Nanobody design against Nosema thioredoxin

The starting design was a 125-residue nanobody (VHH), and modelling could not place it on its target, thioredoxin from Nosema, with any confidence. All structures here were computed, and every statement about binding rests on a prediction, not a measurement.

Target sequence: MPLTVYKYAKKEQVEEKIKSLQTGAVIVFGIRPCGPCTVLESFINSWRPEISINLFELKAPEFEDMEDYRKKFDLKLFPTVSIVDKNMKIVETQIIPGGNKNVFINLVMKHKSLFE

Starting nanobody: QVQLVESGGGSVQAGGSLRLSCAASGYTISDLVIGWFRQAPGKEREGVAALSSRDDYTYYADSVKGRFTVSLDNAKNTVYLQMNSLKPEDTALYYCAAIDYDYSAGYRPDGYAYWGQGTQVTVSA

Predicted starting complex, target first:
Amino acid sequence: MPLTVYKYAKKEQVEEKIKSLQTGAVIVFGIRPCGPCTVLESFINSWRPEISINLFELKAPEFEDMEDYRKKFDLKLFPTVSIVDKNMKIVETQIIPGGNKNVFINLVMKHKSLFE
Amino acid sequence: QVQLVESGGGSVQAGGSLRLSCAASGYTISDLVIGWFRQAPGKEREGVAALSSRDDYTYYADSVKGRFTVSLDNAKNTVYLQMNSLKPEDTALYYCAAIDYDYSAGYRPDGYAYWGQGTQVTVSA
């Protein structure tokens, strides 16, 4: 499967998994309530990229450590997507207005070399 | 341009109830995410509740969960905050805030674009 989606409750699980993957990752940050978060999640469920991508859907309150990541990733508005390298260093972070799939795809594919 | 006007604040004894209103103009309220915030003197503004009108979804801070309820009246372009079982620590200036549906800031104030002037709630022991 070219897209693998991880949904963890704790930041330690996220960080351990990213370390183990040996590739970059896509982190999708969401909250409740957030209609555009739902729009983006629905697209991700149907998305079939032509390269292998590891994607982390972290949505408060199910993701319990969002406050720790608000400062780290400078999260103000949702949905927000970060591209990180294999060491979890932030490469780029963008707000995805309206959960717009084209803005999302463009961000991820701009950094496709991190996933290959 | 969105304009928000809060009303319904006042003084009440502990255990009492109040209903706050947030009337919107310049936008249809169902195209907004509405948040309720409060600020006690000397403290930072904190999130109380939020409503994504288009999703009919609500969020509540742990400190008010089970006591406060947010609701929407589309015909009046108004969001309500029903506050029950009020405690002295609920004393604060209460604000409604909004952002375009394309975004969510949840219960965090720093992402909201439009703010009302506030309505005072005072809960005596």
């Amino acid at each position: 499967m070219p897209l693998t989606v991880y949904k963890y409750a704790k930041k330690e699980q996220v960080e351990e998994k990213i370390k183990s993957l040996q590739t970059g990752a896509v982190i999708v940050f969401g909250i409740r309530p957030c209609g555009p978060c739902t729009v983006l999640e629905s697209f991700i469920n149907s998305w079939r990229p032509e390269i292998s991508i590891n994607l982390f859907e972290l949505k408060a309150p199910e993701f319990e450590d969002m406050e720790d990541y608000r400062k780290k990733f400078d999260l103000k508005l949702f949905p927000t997507v970060s591209i990180v390298d294999k060491n979890m260093k932030i490469v780029e972070t963008q707000i995805i207005p309206g959960g717009n799939k084209n803005v999302f795809i463009n961000l991820v594919m701009k950094h496709k070399s991190l996933f290959e | 341009q969105v304009q928000l006007v809060e009303s319904g604040g006042g003084s009440v004894q502990a255990g009492g109830s109040l209903r706050l209103s947030c009337a919107a103009s310049g936008y249809t309220i169902s195209d907004l995410v509405i948040g309720w915030f409060r600020q006690a003197p000397g403290k930072e503004r904190e999130g109380v509740a939020a409503l994504s009108s288009r999703d009919d979804y609500t969020y509540y801070a742990d400190s008010v969960k089970g006591r406060f309820t947010v609701s929407l009246d589309n015909a009046k372009n108004t969001v309500y905050l029903q506050m029950n079982s009020l405690k002295p620590e609920d004393t604060a200036l209460y604000y409604c805030a909004a952002i375009d549906y394309d975004y969510s800031a949840g219960y965090r104030p720093d992402g909201y674009a439009y703010w009302g002037q506030g309505t005072q709630v005072t809960v005596s022991a």

Residues are numbered sequentially along each chain, not by an antibody scheme. Each candidate was made from the best design so far, the incumbent, and compared with it.

The first candidate changed the binder's CDR3 loop with Tyr107 to Trp and Arg108 to Tyr. If tested, it would be expected to come out far ahead of the starting design. The nanobody now had a defined pose, with Trp107 against the target's Ile31, Ala60 and Pro61, and Tyr108 against Ile31, Arg70 and Phe78. Aromatic rings plausibly suited this largely nonpolar patch, and removing an arginine may have eased the approach to Arg70, but neither replacement could be credited alone. Both were carried forward.

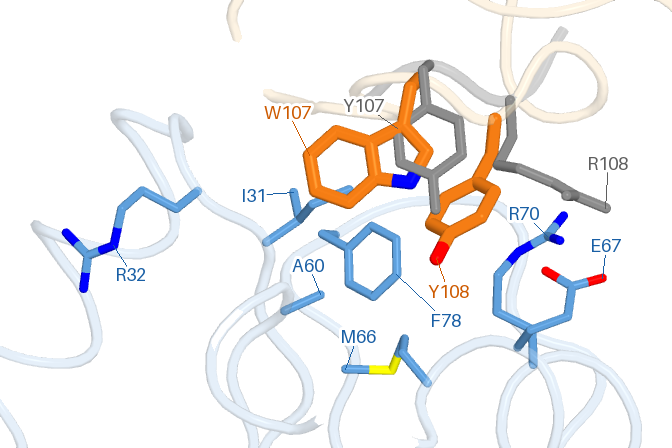
Tyr107 to Trp and Arg108 to Tyr, with old side chains in gray, new ones in orange and target residues, including Ile31, Ala60, Arg70 and Phe78, in blue. Each close-up shows one of several predicted models, with close polar atoms joined by dashes; only those that persist from model to model count as bonds in the text.

The next candidate combined Tyr101 to Gln with Gly106 to Arg, both in CDR3. According to the prediction, it bound far worse than the incumbent. Position 101 only grazed the target's Pro36 before and after. Gly106 had lightly touched Ile31, and the arginine added only glancing contacts with Arg32 and Ala60. The binder's Ser104 gained packing on Ile31, but Trp107 lost all three of its partners, which probably mattered more.

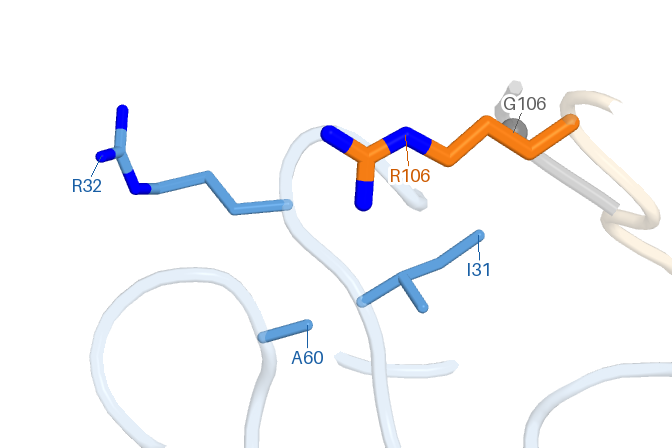
Gly106 to Arg, with the target's Ile31, Arg32 and Ala60.

Carrying Asp110 to Glu in CDR3, the binder was predicted to bind worse than the incumbent. Both acids formed a salt bridge with the target's Arg70, so the contacts did not explain the drop. The longer, more flexible glutamate may have held that bridge less favorably.

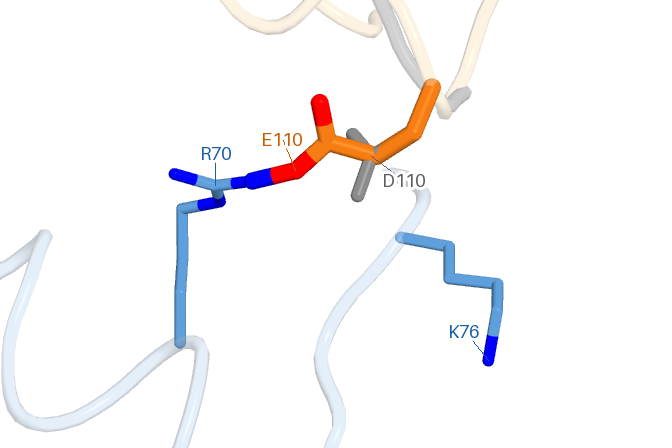
Asp110 to Glu, with the target's Arg70 and Lys76.

If Ser104 to Val in CDR3 were tested, it should fall far behind the incumbent. The serine packed on the target's Cys34 and made a backbone-to-backbone hydrogen bond with Phe78. Valine kept both and also reached Ile31 and Pro36, but the binder's Trp107 came away from Ala60 and Pro61. The branched side chain may have gained its own contacts by pushing the loop out of position.

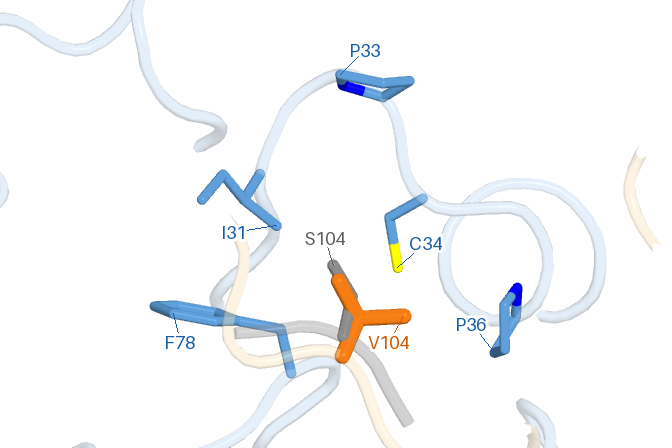
Ser104 to Val, with target residues including Ile31, Cys34, Pro36 and Phe78.

Gly106 to Arg then appeared alone, and the prediction had this variant binding far worse than the incumbent. Where glycine had brushed the target's Ile31, no reliable pose remained. This replacement was therefore damaging even without Tyr101 to Gln. The loop may need glycine's small size or backbone freedom, and a positive charge near the target's Arg32 could also be unfavorable.

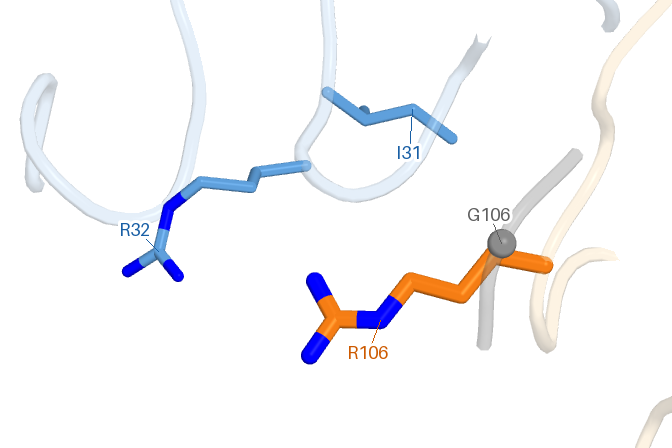
Gly106 to Arg, with the target's Ile31 and Arg32.

With Ser104 to Met, the binder's computed binding was far weaker than the incumbent's. Serine's contacts with the target's Cys34 and Phe78 gave way to a complex that could not be modelled confidently. Methionine is unbranched but long, which suggested that bulk itself was a problem here.

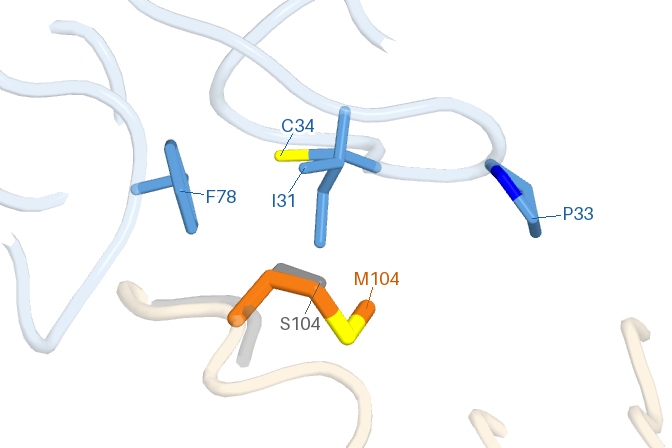
Ser104 to Met, with the target's Ile31, Pro33, Cys34 and Phe78.

Another candidate paired Ala105 to Asn with Tyr108 to Asp in CDR3. In a test, it would be expected to trail the incumbent. Ala105 had lightly touched the target's Ile31, Lys76, Leu77 and Phe78, while asparagine hydrogen-bonded to Arg70. Asp108 made no lasting contact where the tyrosine had packed on three residues.

Elsewhere, the binder's Tyr57 picked up the target's Cys34 and Gly35, and Tyr59 picked up Arg32, but Ile99 lost Leu77 and Trp107 lost Ile31 and Ala60. The new contacts apparently did not repay the lost nonpolar packing, although the two replacements could not be judged separately.

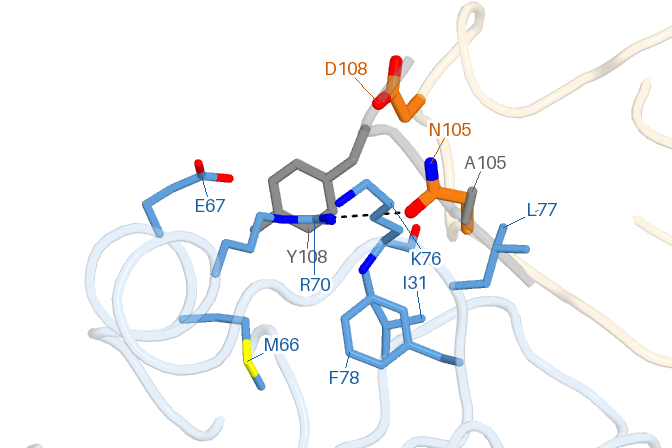
Ala105 to Asn and Tyr108 to Asp, with target residues including Ile31, Arg70, Leu77 and Phe78.

According to the prediction, the Ser104 to Lys variant bound far worse than the incumbent. As with methionine, the model no longer settled on a pose. A long, charged side chain probably had no room in serine's place beside the target's Cys34 and Phe78.

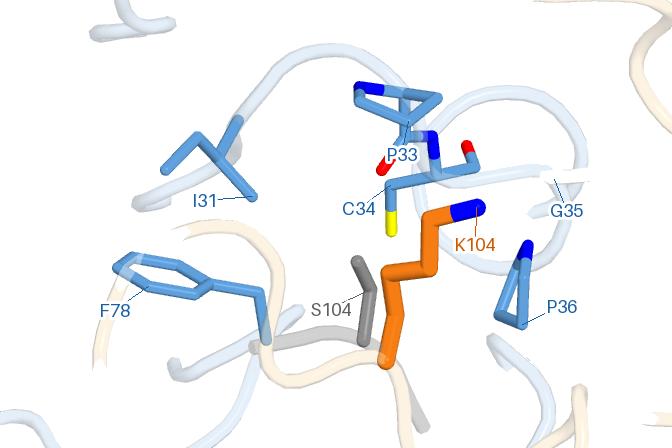
Ser104 to Lys, with target residues including Pro33, Cys34 and Phe78.

Carrying Asp110 to Ser, the binder was modelled as binding less well than the incumbent. The salt bridge with the target's Arg70 shrank to a passing contact, and the binder's Trp107 lost its packing on Ile31, Ala60 and Pro61. A short, neutral side chain could not supply the charge pairing, which may also have helped steady the loop.

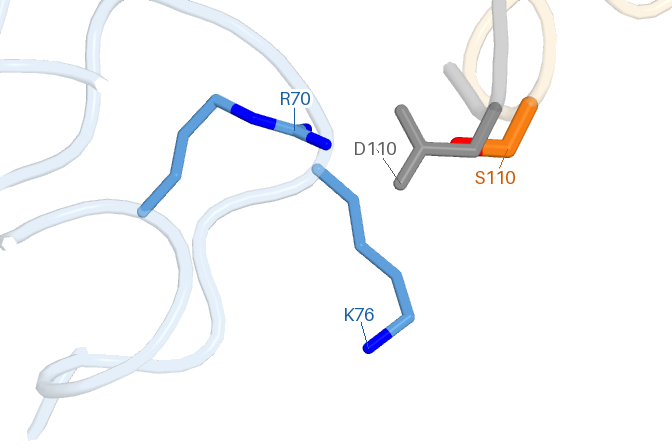
Asp110 to Ser, with the target's Arg70 and Lys76.

If Thr58 to Lys in CDR2 were tested, it should come out ahead of the incumbent. Threonine had only skimmed the target's Pro33, and lysine made no persistent contact at all. The gains were nearby: the binder's Asp55 packed on Pro33 and hydrogen-bonded to the Cys34 backbone, and Tyr57 packed on Pro61. The benefit therefore seemed indirect, perhaps from a shift in how CDR2 lay. This candidate became the incumbent.

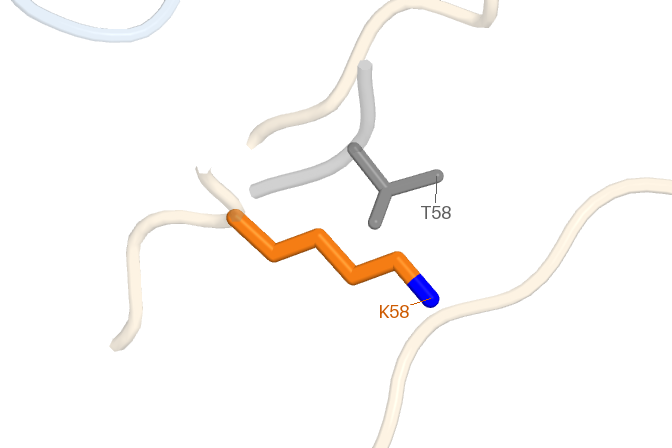
Thr58 to Lys, with no target residue close enough to be drawn.

Ser104 to Val returned together with Asp110 to Tyr, and the prediction put binding far below that of the incumbent. In that incumbent, Ser104 also hydrogen-bonded to the backbone of the target's Pro33, and Asp110 still paired with Arg70. The candidate lacked both the serine hydroxyl and the acid, and had no dependable pose. Valine had already been costly alone, so the tyrosine's share was unknown.

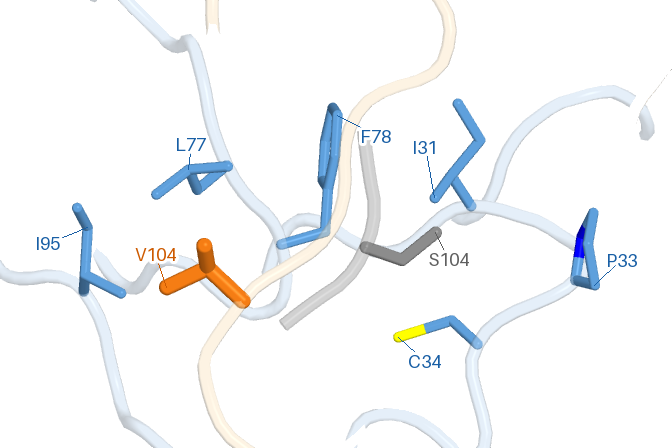
Ser104 to Val, laid onto the earlier design's pose, with target residues including Pro33, Cys34 and Phe78.

With Ser104 to Thr, the binder was predicted to bind far worse than the incumbent. Threonine kept the contacts with the target's Cys34 and Phe78 but, despite its hydroxyl, lost the hydrogen bond to Pro33. The binder's Asp55 traded its Pro33 and Cys34 contacts for a hydrogen bond to the Gly35 backbone, Tyr57 left Pro61, and Tyr108 picked up Phe78. Even one extra methyl group seemed too much, consistent with the other larger residues tried here.

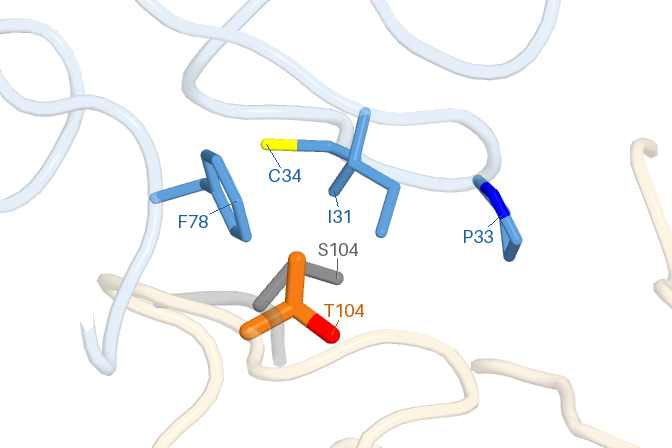
Ser104 to Thr, with the target's Ile31, Pro33, Cys34 and Phe78.

If Asp110 to Ala were tested, it should rank behind the incumbent. Alanine made no stable target contact, so the salt bridge with Arg70 was gone. The binder's Tyr108 also lost packing on Met66, while Asp55 gained a hydrogen bond to the Gly35 backbone. Together with the serine and glutamate results, this suggested that both the charge and the short reach of aspartate mattered.

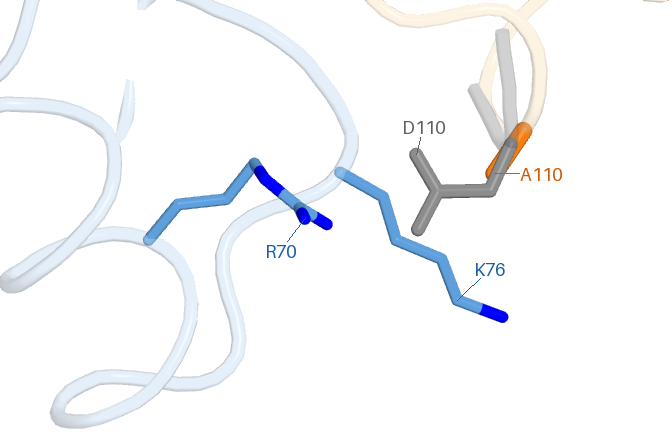
Asp110 to Ala, with the target's Arg70 and Lys76.

According to the prediction, the Ser52 to Asp variant, changed in CDR2, bound better than the incumbent. Serine had made only marginal contact with the target's Pro33. Aspartate packed on that proline and hydrogen-bonded to the Gly35 backbone, and the binder's Arg54 gained packing on Gly35. A carboxylate is a good acceptor for an exposed backbone NH at the start of a helix, where Gly35 sits, which may explain the gain. The replacement was kept.

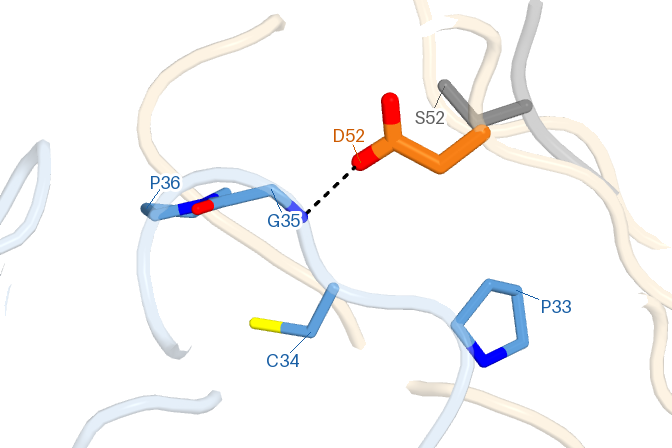
Ser52 to Asp, with the target's Pro33, Cys34, Gly35 and Pro36.

Carrying Tyr103 to Asn in CDR3, the binder had far weaker predicted binding than the incumbent. The tyrosine had lain against the target's Leu77, Ile95 and Pro97, whereas asparagine reached only Leu77. The binder's neighboring Asp102 also lost its packing on Gly98. A small polar amide probably could not cover this hydrophobic surface as the ring had.

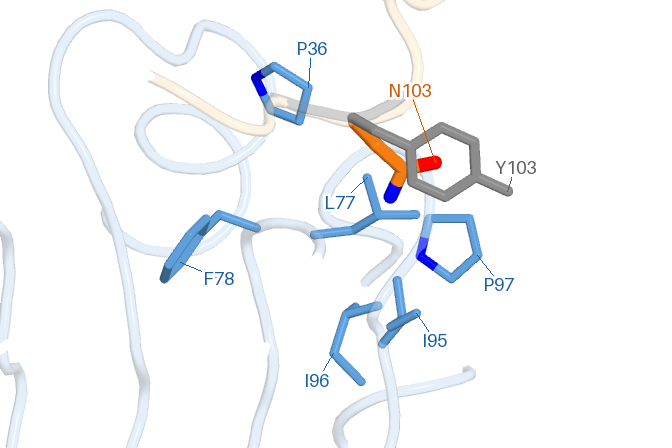
Tyr103 to Asn, with target residues including Leu77, Ile95 and Pro97.

The best design overall carried Ser52 to Asp, Thr58 to Lys, Tyr107 to Trp and Arg108 to Tyr. It had a confidently modelled interface and was predicted to bind far better than the start.

Final nanobody: QVQLVESGGGSVQAGGSLRLSCAASGYTISDLVIGWFRQAPGKEREGVAALDSRDDYKYYADSVKGRFTVSLDNAKNTVYLQMNSLKPEDTALYYCAAIDYDYSAGWYPDGYAYWGQGTQVTVSA

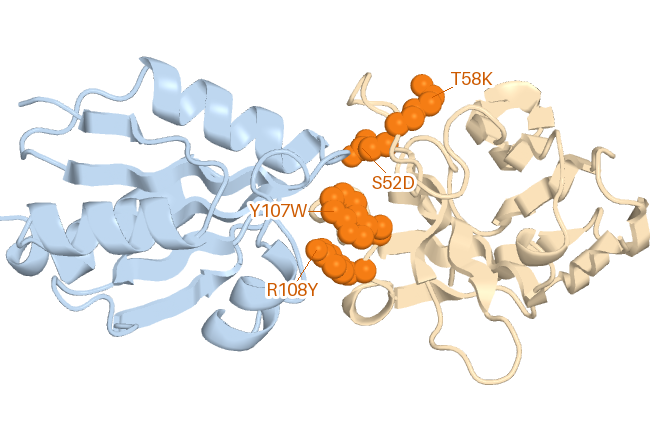
The whole final complex, with the target in pale blue, the binder in pale orange and the side chains that differ from the start as orange spheres.

For this target, the predictions favored aromatic side chains on two largely nonpolar patches: the binder's Trp107 and Tyr108 around the target's Ile31, and Tyr103 over Leu77, Ile95 and Pro97. Ile99 and Asp102 bordered the second patch, though neither was varied. Between the patches, the predictions favored a small serine at binder position 104, against Cys34 and hydrogen-bonded to the Pro33 and Phe78 backbones, and glycine over arginine at 106. They also favored aspartate at 110 to pair with Arg70, and a CDR2 lying along the target's Pro33 to Gly35, with Asp52 and Asp55 bonding to its backbone and Lys58 apparently helping indirectly.

The changes to avoid were added bulk at binder position 104, arginine at 106, a small polar residue at 103, and lengthening or neutralizing the acid at 110. New contacts did not improve predicted binding when they came at the expense of Trp107's packing.